Residue replacements in a nanobody designed against a Brevundimonas DUF3617 protein

The target is a DUF3617 domain-containing protein from Brevundimonas: MRTIMIGLAMAVLATQAAAQNQTAGFFAFRGEGERGWEATCTLQRVGGRTLQREMTGPRDAQQVIAARSIIGGRCEFRASTTGPLTLEFDDTRFQCPFTSPPGTCGTVIAAGQSGAFDVRIRN

The starting binder is a nanobody, numbered sequentially along its chain like the target: EVQLVESGGGLVQPGGSLRLSCAASGFTFSSYYMYWVRQAPGKGLEWVSEISDDGSLMKYPQSVRGRFTISRDNAKNTLYLQMNSLRPEDTAVYYCAKFDDEDVSGSYEQAFGVRGQGTLVTVSS

The two are predicted to dock like this:
Amino acid sequence: MRTIMIGLAMAVLATQAAAQNQTAGFFAFRGEGERGWEATCTLQRVGGRTLQREMTGPRDAQQVIAARSIIGGRCEFRASTTGPLTLEFDDTRFQCPFTSPPGTCGTVIAAGQSGAFDVRIRN
Amino acid sequence: EVQLVESGGGLVQPGGSLRLSCAASGFTFSSYYMYWVRQAPGKGLEWVSEISDDGSLMKYPQSVRGRFTISRDNAKNTLYLQMNSLRPEDTAVYYCAKFDDEDVSGSYEQAFGVRGQGTLVTVSS
């Protein structure tokens, strides 16, 4: 009885620690552009829940989508027809989805252009 | 209650250095990503640096990369920002911040609703 209880407690603690640290991360995706740009992310959270978040901007104001415990998802975005959209992605826990200079993760989308990327955990 | 108290700001000449500190209390500091954000006169909040909960991963925007270094001491509940090669455009009030526990889409004021009173850094000849 003592051994079974110790083994069960150890397994539960190990499972909780692994779930918190191994397969999920803090998600942050930033945009700034001319009025009328937009981005939408559909994100998968630990435990199977899906959430959808949108950002669209007035001129000269950076916007962010941020969420905890994200394991994956997909984002879509579109620049305003009047000007470019600057995007920055936090690649601390996720693969950078853009071709970027070393030490950065972002891109500039030309006016009227659209794009998308999948959200993937770093290995 | 959550408290974040920044210190270490001041007046420096271009090319100078400053080290900012942030004392944290009222939450489990070692469980949170921490941030430095700044607000220059007449502008909105700008993200300046990010550090992961255990301090192993650090991120910077292009504007400060190579000049600023974020660090943390989880045993002392303290966040730091070493600022080198300071420029006039670094003049701002600097805030220590964390995200709320809720998901956010919108302005940085909403995203960084938990931040201190700030410390003023002025870079001028």

All structures and effects described here are computed predictions, and none rests on a binding measurement.

Round 1 makes L57T/V104Y/S107P in the binder, where L57 rests on target T92 and R93, V104 shares a backbone hydrogen bond with target A66, and S107 grazes target Q62 to V64. The set is predicted to boost binding and becomes the parent sequence. T57 hydrogen-bonds to target T92, Y104 keeps the backbone bond while covering target V64, and P107 meets target Q63. Added packing may outweigh hydrogen bonds lost elsewhere, though no replacement is isolated.

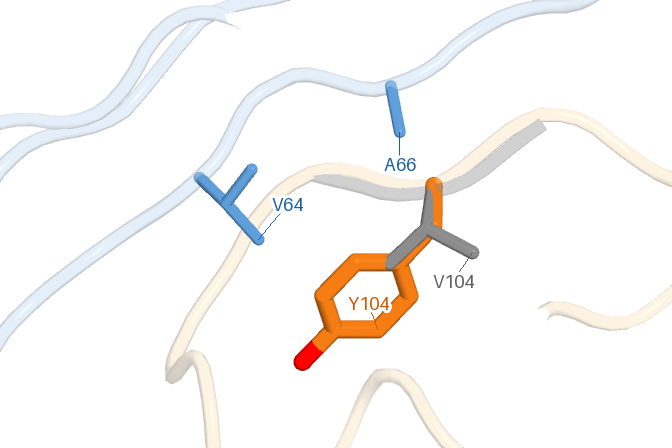
V104Y beside target V64 and A66, with the old side chain gray, the new one orange and target residues blue. These views use one predicted model apiece and draw its polar contacts as dashes; the text follows the consensus of the predictions, so the two can differ.

Round 2 tries Y104P/G106S at CDR3 residues whose backbones bond to target A66 and V64, respectively. The variant is predicted to bind much more weakly and has no reliable placement. Proline lacks an amide hydrogen and serine adds bulk, so either could disrupt pairing with this target strand.

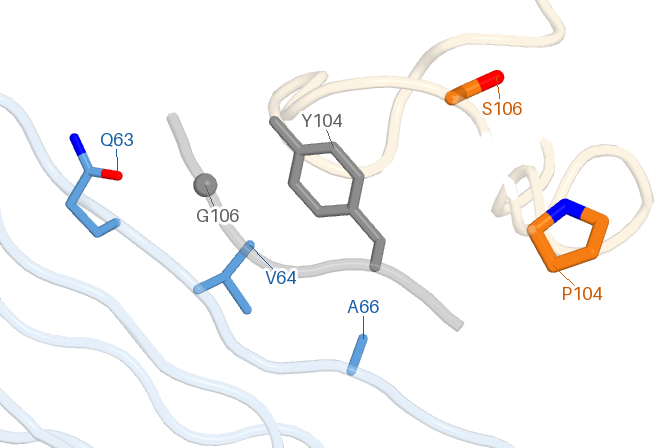
Y104P/G106S laid onto the earlier pose, with target Q63, V64 and A66.

In round 3, F99I replaces a ring lying against target F26 and A66. This is predicted to diminish binding. I99 reaches only F26, suggesting that it fills the space less well.

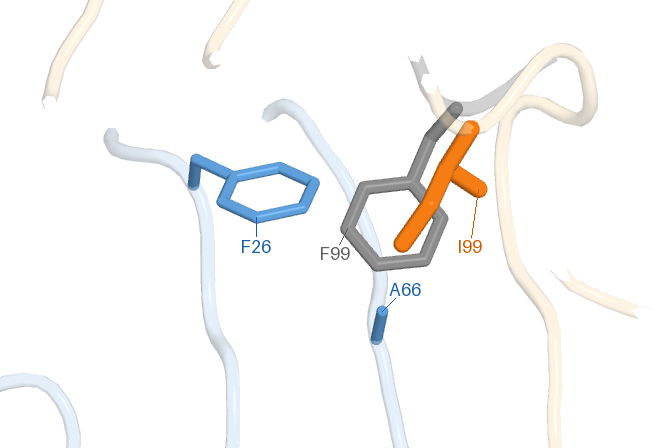
F99I with target F26 and A66.

Round 4 introduces G106M where the binder backbone bonds to target V64. The replacement is predicted to be severely damaging, and no dependable complex emerges. Glycine probably allows a close approach or backbone shape that methionine cannot.

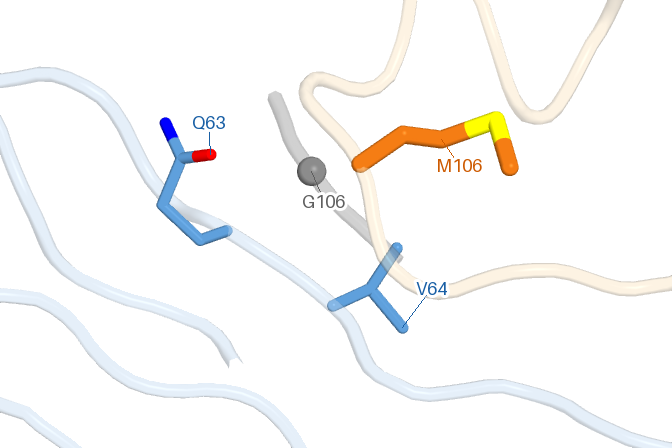
G106M with target Q63 and V64.

Round 5 combines S31Q/G106F/Y108Q. Binder S31 brushes target R68, G106 pairs with target V64, and Y108 contacts target R30, Q62 and V64. Far weaker binding is predicted, with the pose left uncertain. Losing glycine could suffice, as in round 4, although the other replacements may contribute.

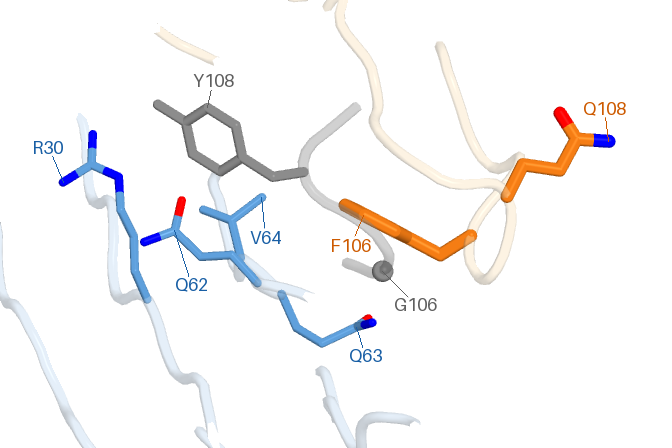
G106F/Y108Q laid onto the earlier pose, with target R30, Q62, Q63 and V64.

Round 6 tests S105D/P107N. Binder S105 sits against target R53 and I65 and bonds to the E54 backbone, while P107 rests on target Q63. The pair is predicted to diminish binding sharply and yields no convincing pose. Aspartate may fit the serine site poorly, or the loop may need proline's rigidity.

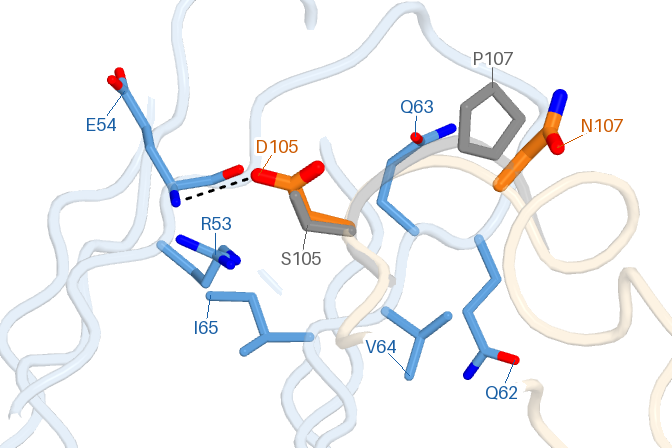
S105D/P107N with target R53, E54, Q63 and I65.

Round 7 makes F99I/E109I, changing the ring on target F26 and A66 and a glutamate with no lasting target contact. The combination is predicted to be advantageous and becomes the parent sequence. I99 only grazes the target and I109 has no steady partner, but binder Y33 gains a hydrogen bond to target D90, and binder E102 a backbone bond to target R68. Since F99I alone is unfavorable, the benefit points to E109I, perhaps through a change in loop shape.

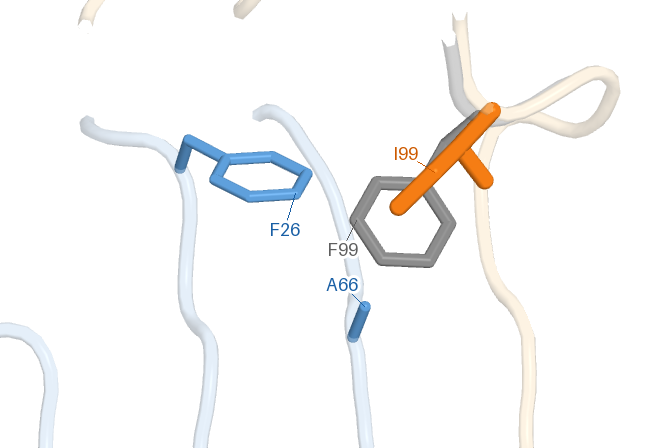
F99I with target F26 and A66.

Round 8 applies Y104V, removing the ring that covers target V64. The reversion is predicted to be highly damaging, leaving no trustworthy pose. Tyrosine packing probably steadies the strand pairing in this parent sequence, although the starting design docks with valine here.

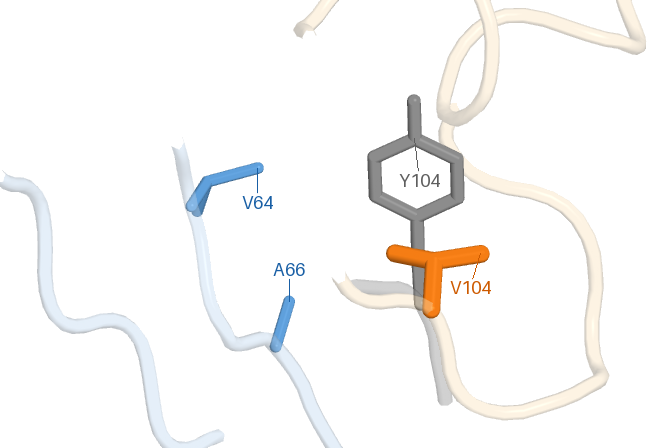
Y104V with target V64 and A66.

Round 9 introduces E102L/D103Y/Y104T. Binder E102 pairs with target R68, D103 forms salt bridges with target R45 and R53, and Y104 engages target V64 and A66. This variant is predicted to bind far more weakly and cannot be placed reliably. Losing acids beside arginines and losing the ring at 104 are both plausible causes.

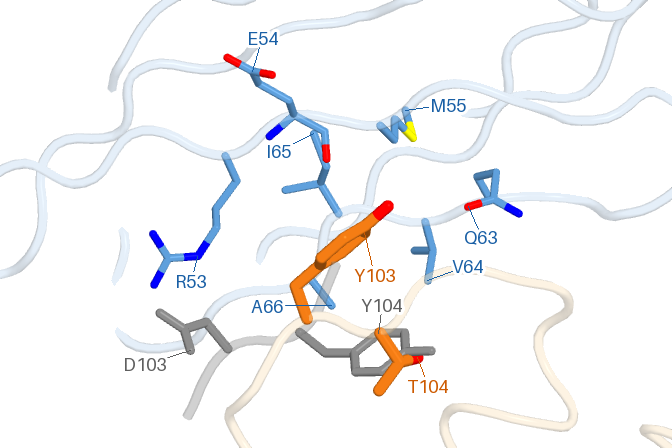
D103Y/Y104T laid onto the earlier pose, with target R53, V64 and A66 among those drawn.

In round 10, E102R reverses the charge of the residue paired with target R68. It is predicted to diminish binding greatly. R102 holds no persistent contact, probably because target R68 and nearby R45 repel it.

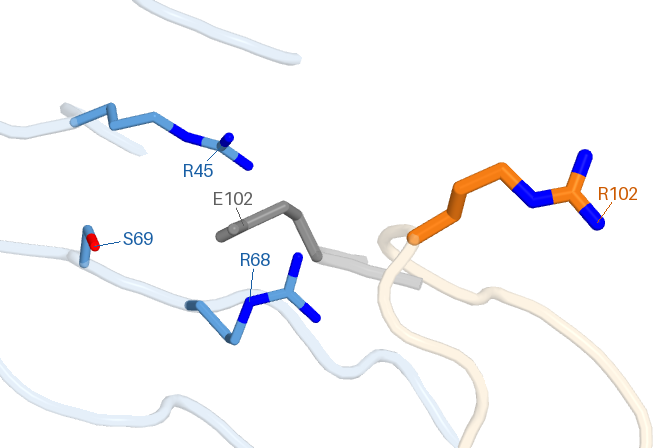
E102R with target R45, R68 and S69.

Round 11 tests Y108Q alone, where tyrosine hydrogen-bonds to target R30 and lies across R30, Q62 and V64. The replacement is predicted to be strongly damaging. Q108 retains the bond to R30 and backbone pairing with Q62 but loses packing against Q62, suggesting that the broad ring matters beyond its hydrogen bond.

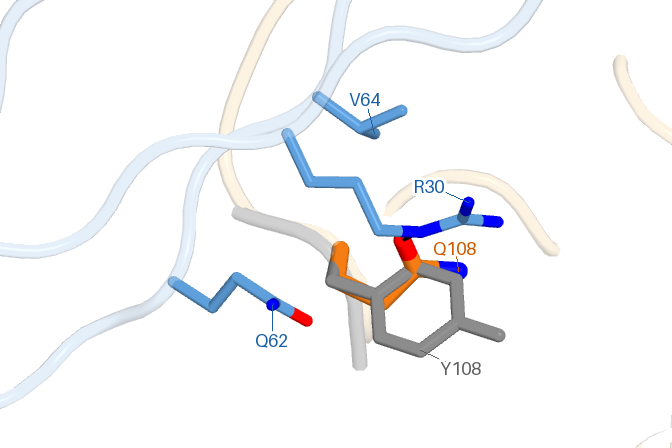
Y108Q with target R30, Q62 and V64.

Round 12 makes S31F/S52N/S105F. The binder S31 backbone bonds to target R68, S52 skims target T92, and S105 contacts target R53 and E54. Binding is predicted to be much weaker, and no credible pose results. Crowding at 105 would agree with round 6, but neither round isolates that position.

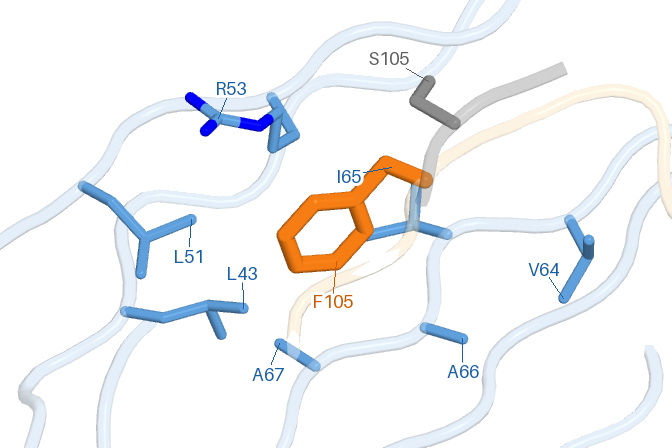
S105F laid onto the earlier pose, with target L51, R53 and I65 among those drawn.

Round 13 applies D101Q to a residue in marginal contact with target R68. The variant is predicted to bind more tightly and becomes the parent sequence. Q101 remains marginal, while the binder E102 backbone gains a hydrogen bond to target R45, so the effect may be indirect.

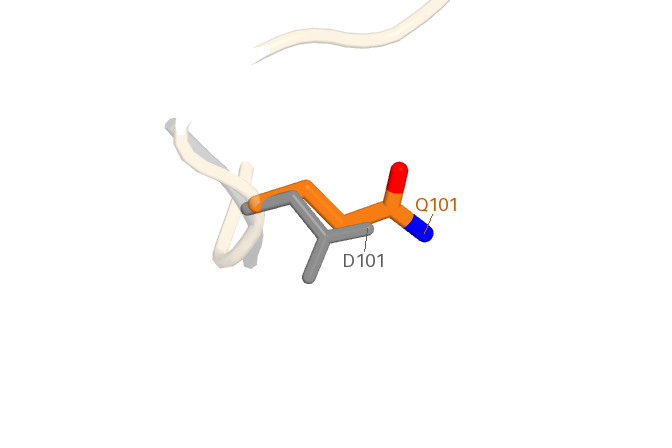
D101Q, with no target residue close enough to draw.

In round 14, I99T changes a side chain that lightly touches target F26 and A66. This is predicted to diminish binding substantially. T99 hydrogen-bonds to target R68, while binder E102 loses its salt bridge to that arginine. The new hydroxyl may draw R68 away from a better partner.

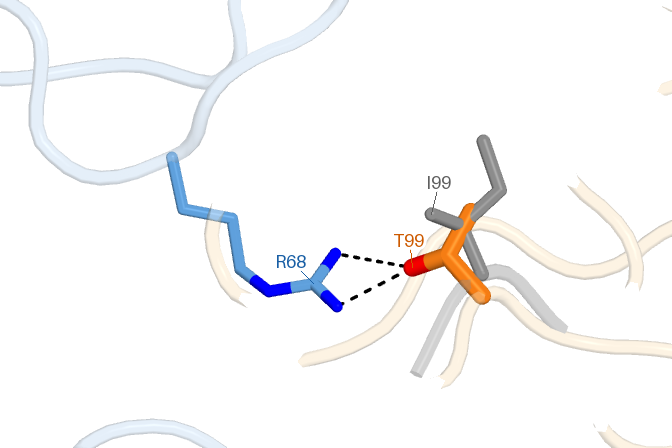
I99T with target R68, the old binder laid onto the new pose.

Round 15 combines S31N/Y35T/Y108A. Binder S31 bonds to target R68, Y35 grazes target F26, and Y108 covers target R30, Q62 and V64. The set is predicted to be very damaging. The pose shifts, N31 and T35 lack steady contacts, and A108 no longer reaches R30. Loss of the ring at 108 probably contributes, given round 11.

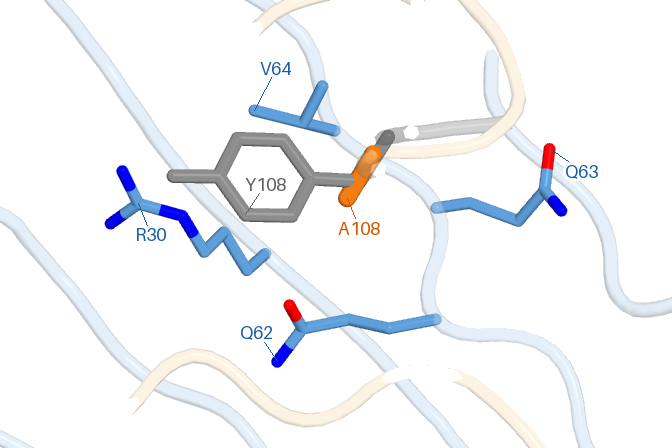
Y108A with target R30, Q62, Q63 and V64.

Round 16 tries Y33K in CDR1, where tyrosine rests on target F26 and D90 and hydrogen-bonds to D90 and T92. The variant is predicted to bind much more weakly. K33 forms a salt bridge with D90, which apparently cannot make up for the lost ring packing and hydrogen bonds.

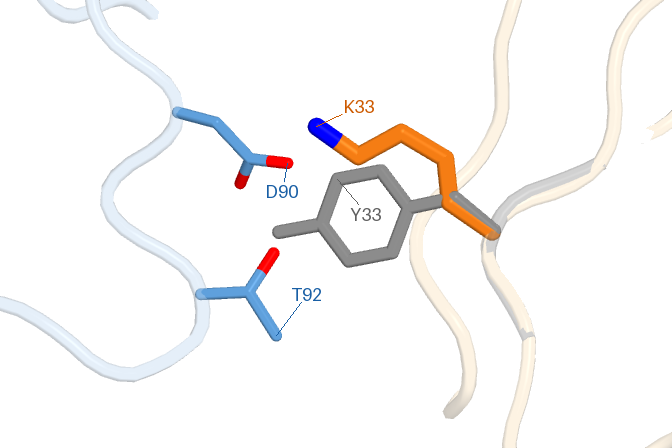
Y33K with target D90 and T92, the old binder laid onto the new pose.

Round 17 introduces G113D at a CDR3 position without steady target contact. It is predicted to boost binding and enters the parent sequence. D113 also lacks a target partner, but the backbones of binder D100 and Q101 gain hydrogen bonds to target R68, possibly because the loop settles differently.

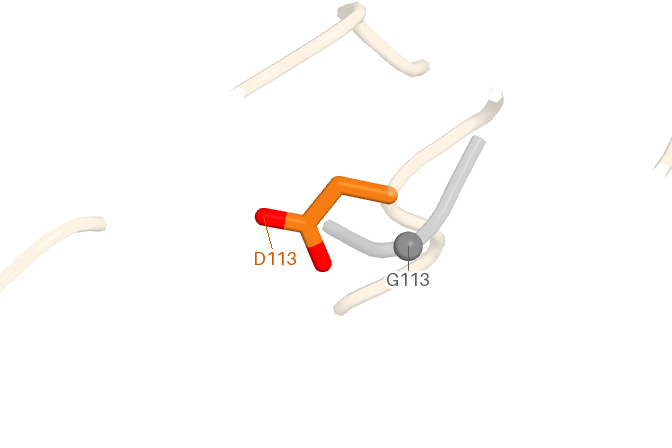
G113D, with no target residue close enough to draw.

Round 18 makes Q110E at another position with no lasting target contact. The replacement is predicted to be tolerated, with essentially no change, and is not retained. E110 likewise has no steady partner, which may explain the indifference.

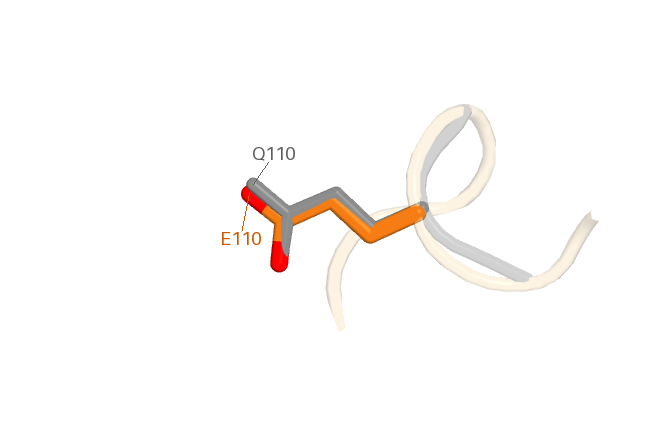
Q110E, with no target residue close enough to draw.

The best design carries L57T/F99I/D101Q/V104Y/S107P/E109I/G113D and is predicted to bind far more tightly than the start, with a confidently modelled interface: EVQLVESGGGLVQPGGSLRLSCAASGFTFSSYYMYWVRQAPGKGLEWVSEISDDGSTMKYPQSVRGRFTISRDNAKNTLYLQMNSLRPEDTAVYYCAKIDQEDYSGPYIQAFDVRGQGTLVTVSS

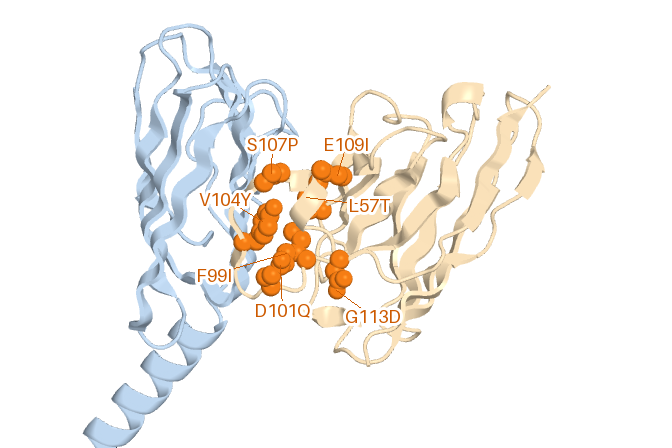
The final complex, with the target pale blue, the binder pale orange and side chains that differ from the start as orange spheres.

The predictions favor a binder whose CDR3 residues 102 to 108 pair through their backbone with the target stretch from Q62 to R68. They favor glycine at 106, tyrosines at 104 and 108 to cover target V64, Q62 and R30, and probably a small serine at 105. Acidic E102 and D103 suit target R45, R53 and R68. At a second patch, binder Y33 supplies a ring and hydroxyl for target F26, D90 and T92, supported by binder T57 on T92 and binder D53 and D54 on target R93. Binder Q101, I109 and D113 appear to help indirectly. The predictions disfavor bulk at 106, positive charge at 102, threonine at 99 and loss of the rings at 33, 104 or 108, even where a replacement offers a hydrogen bond or salt bridge of its own.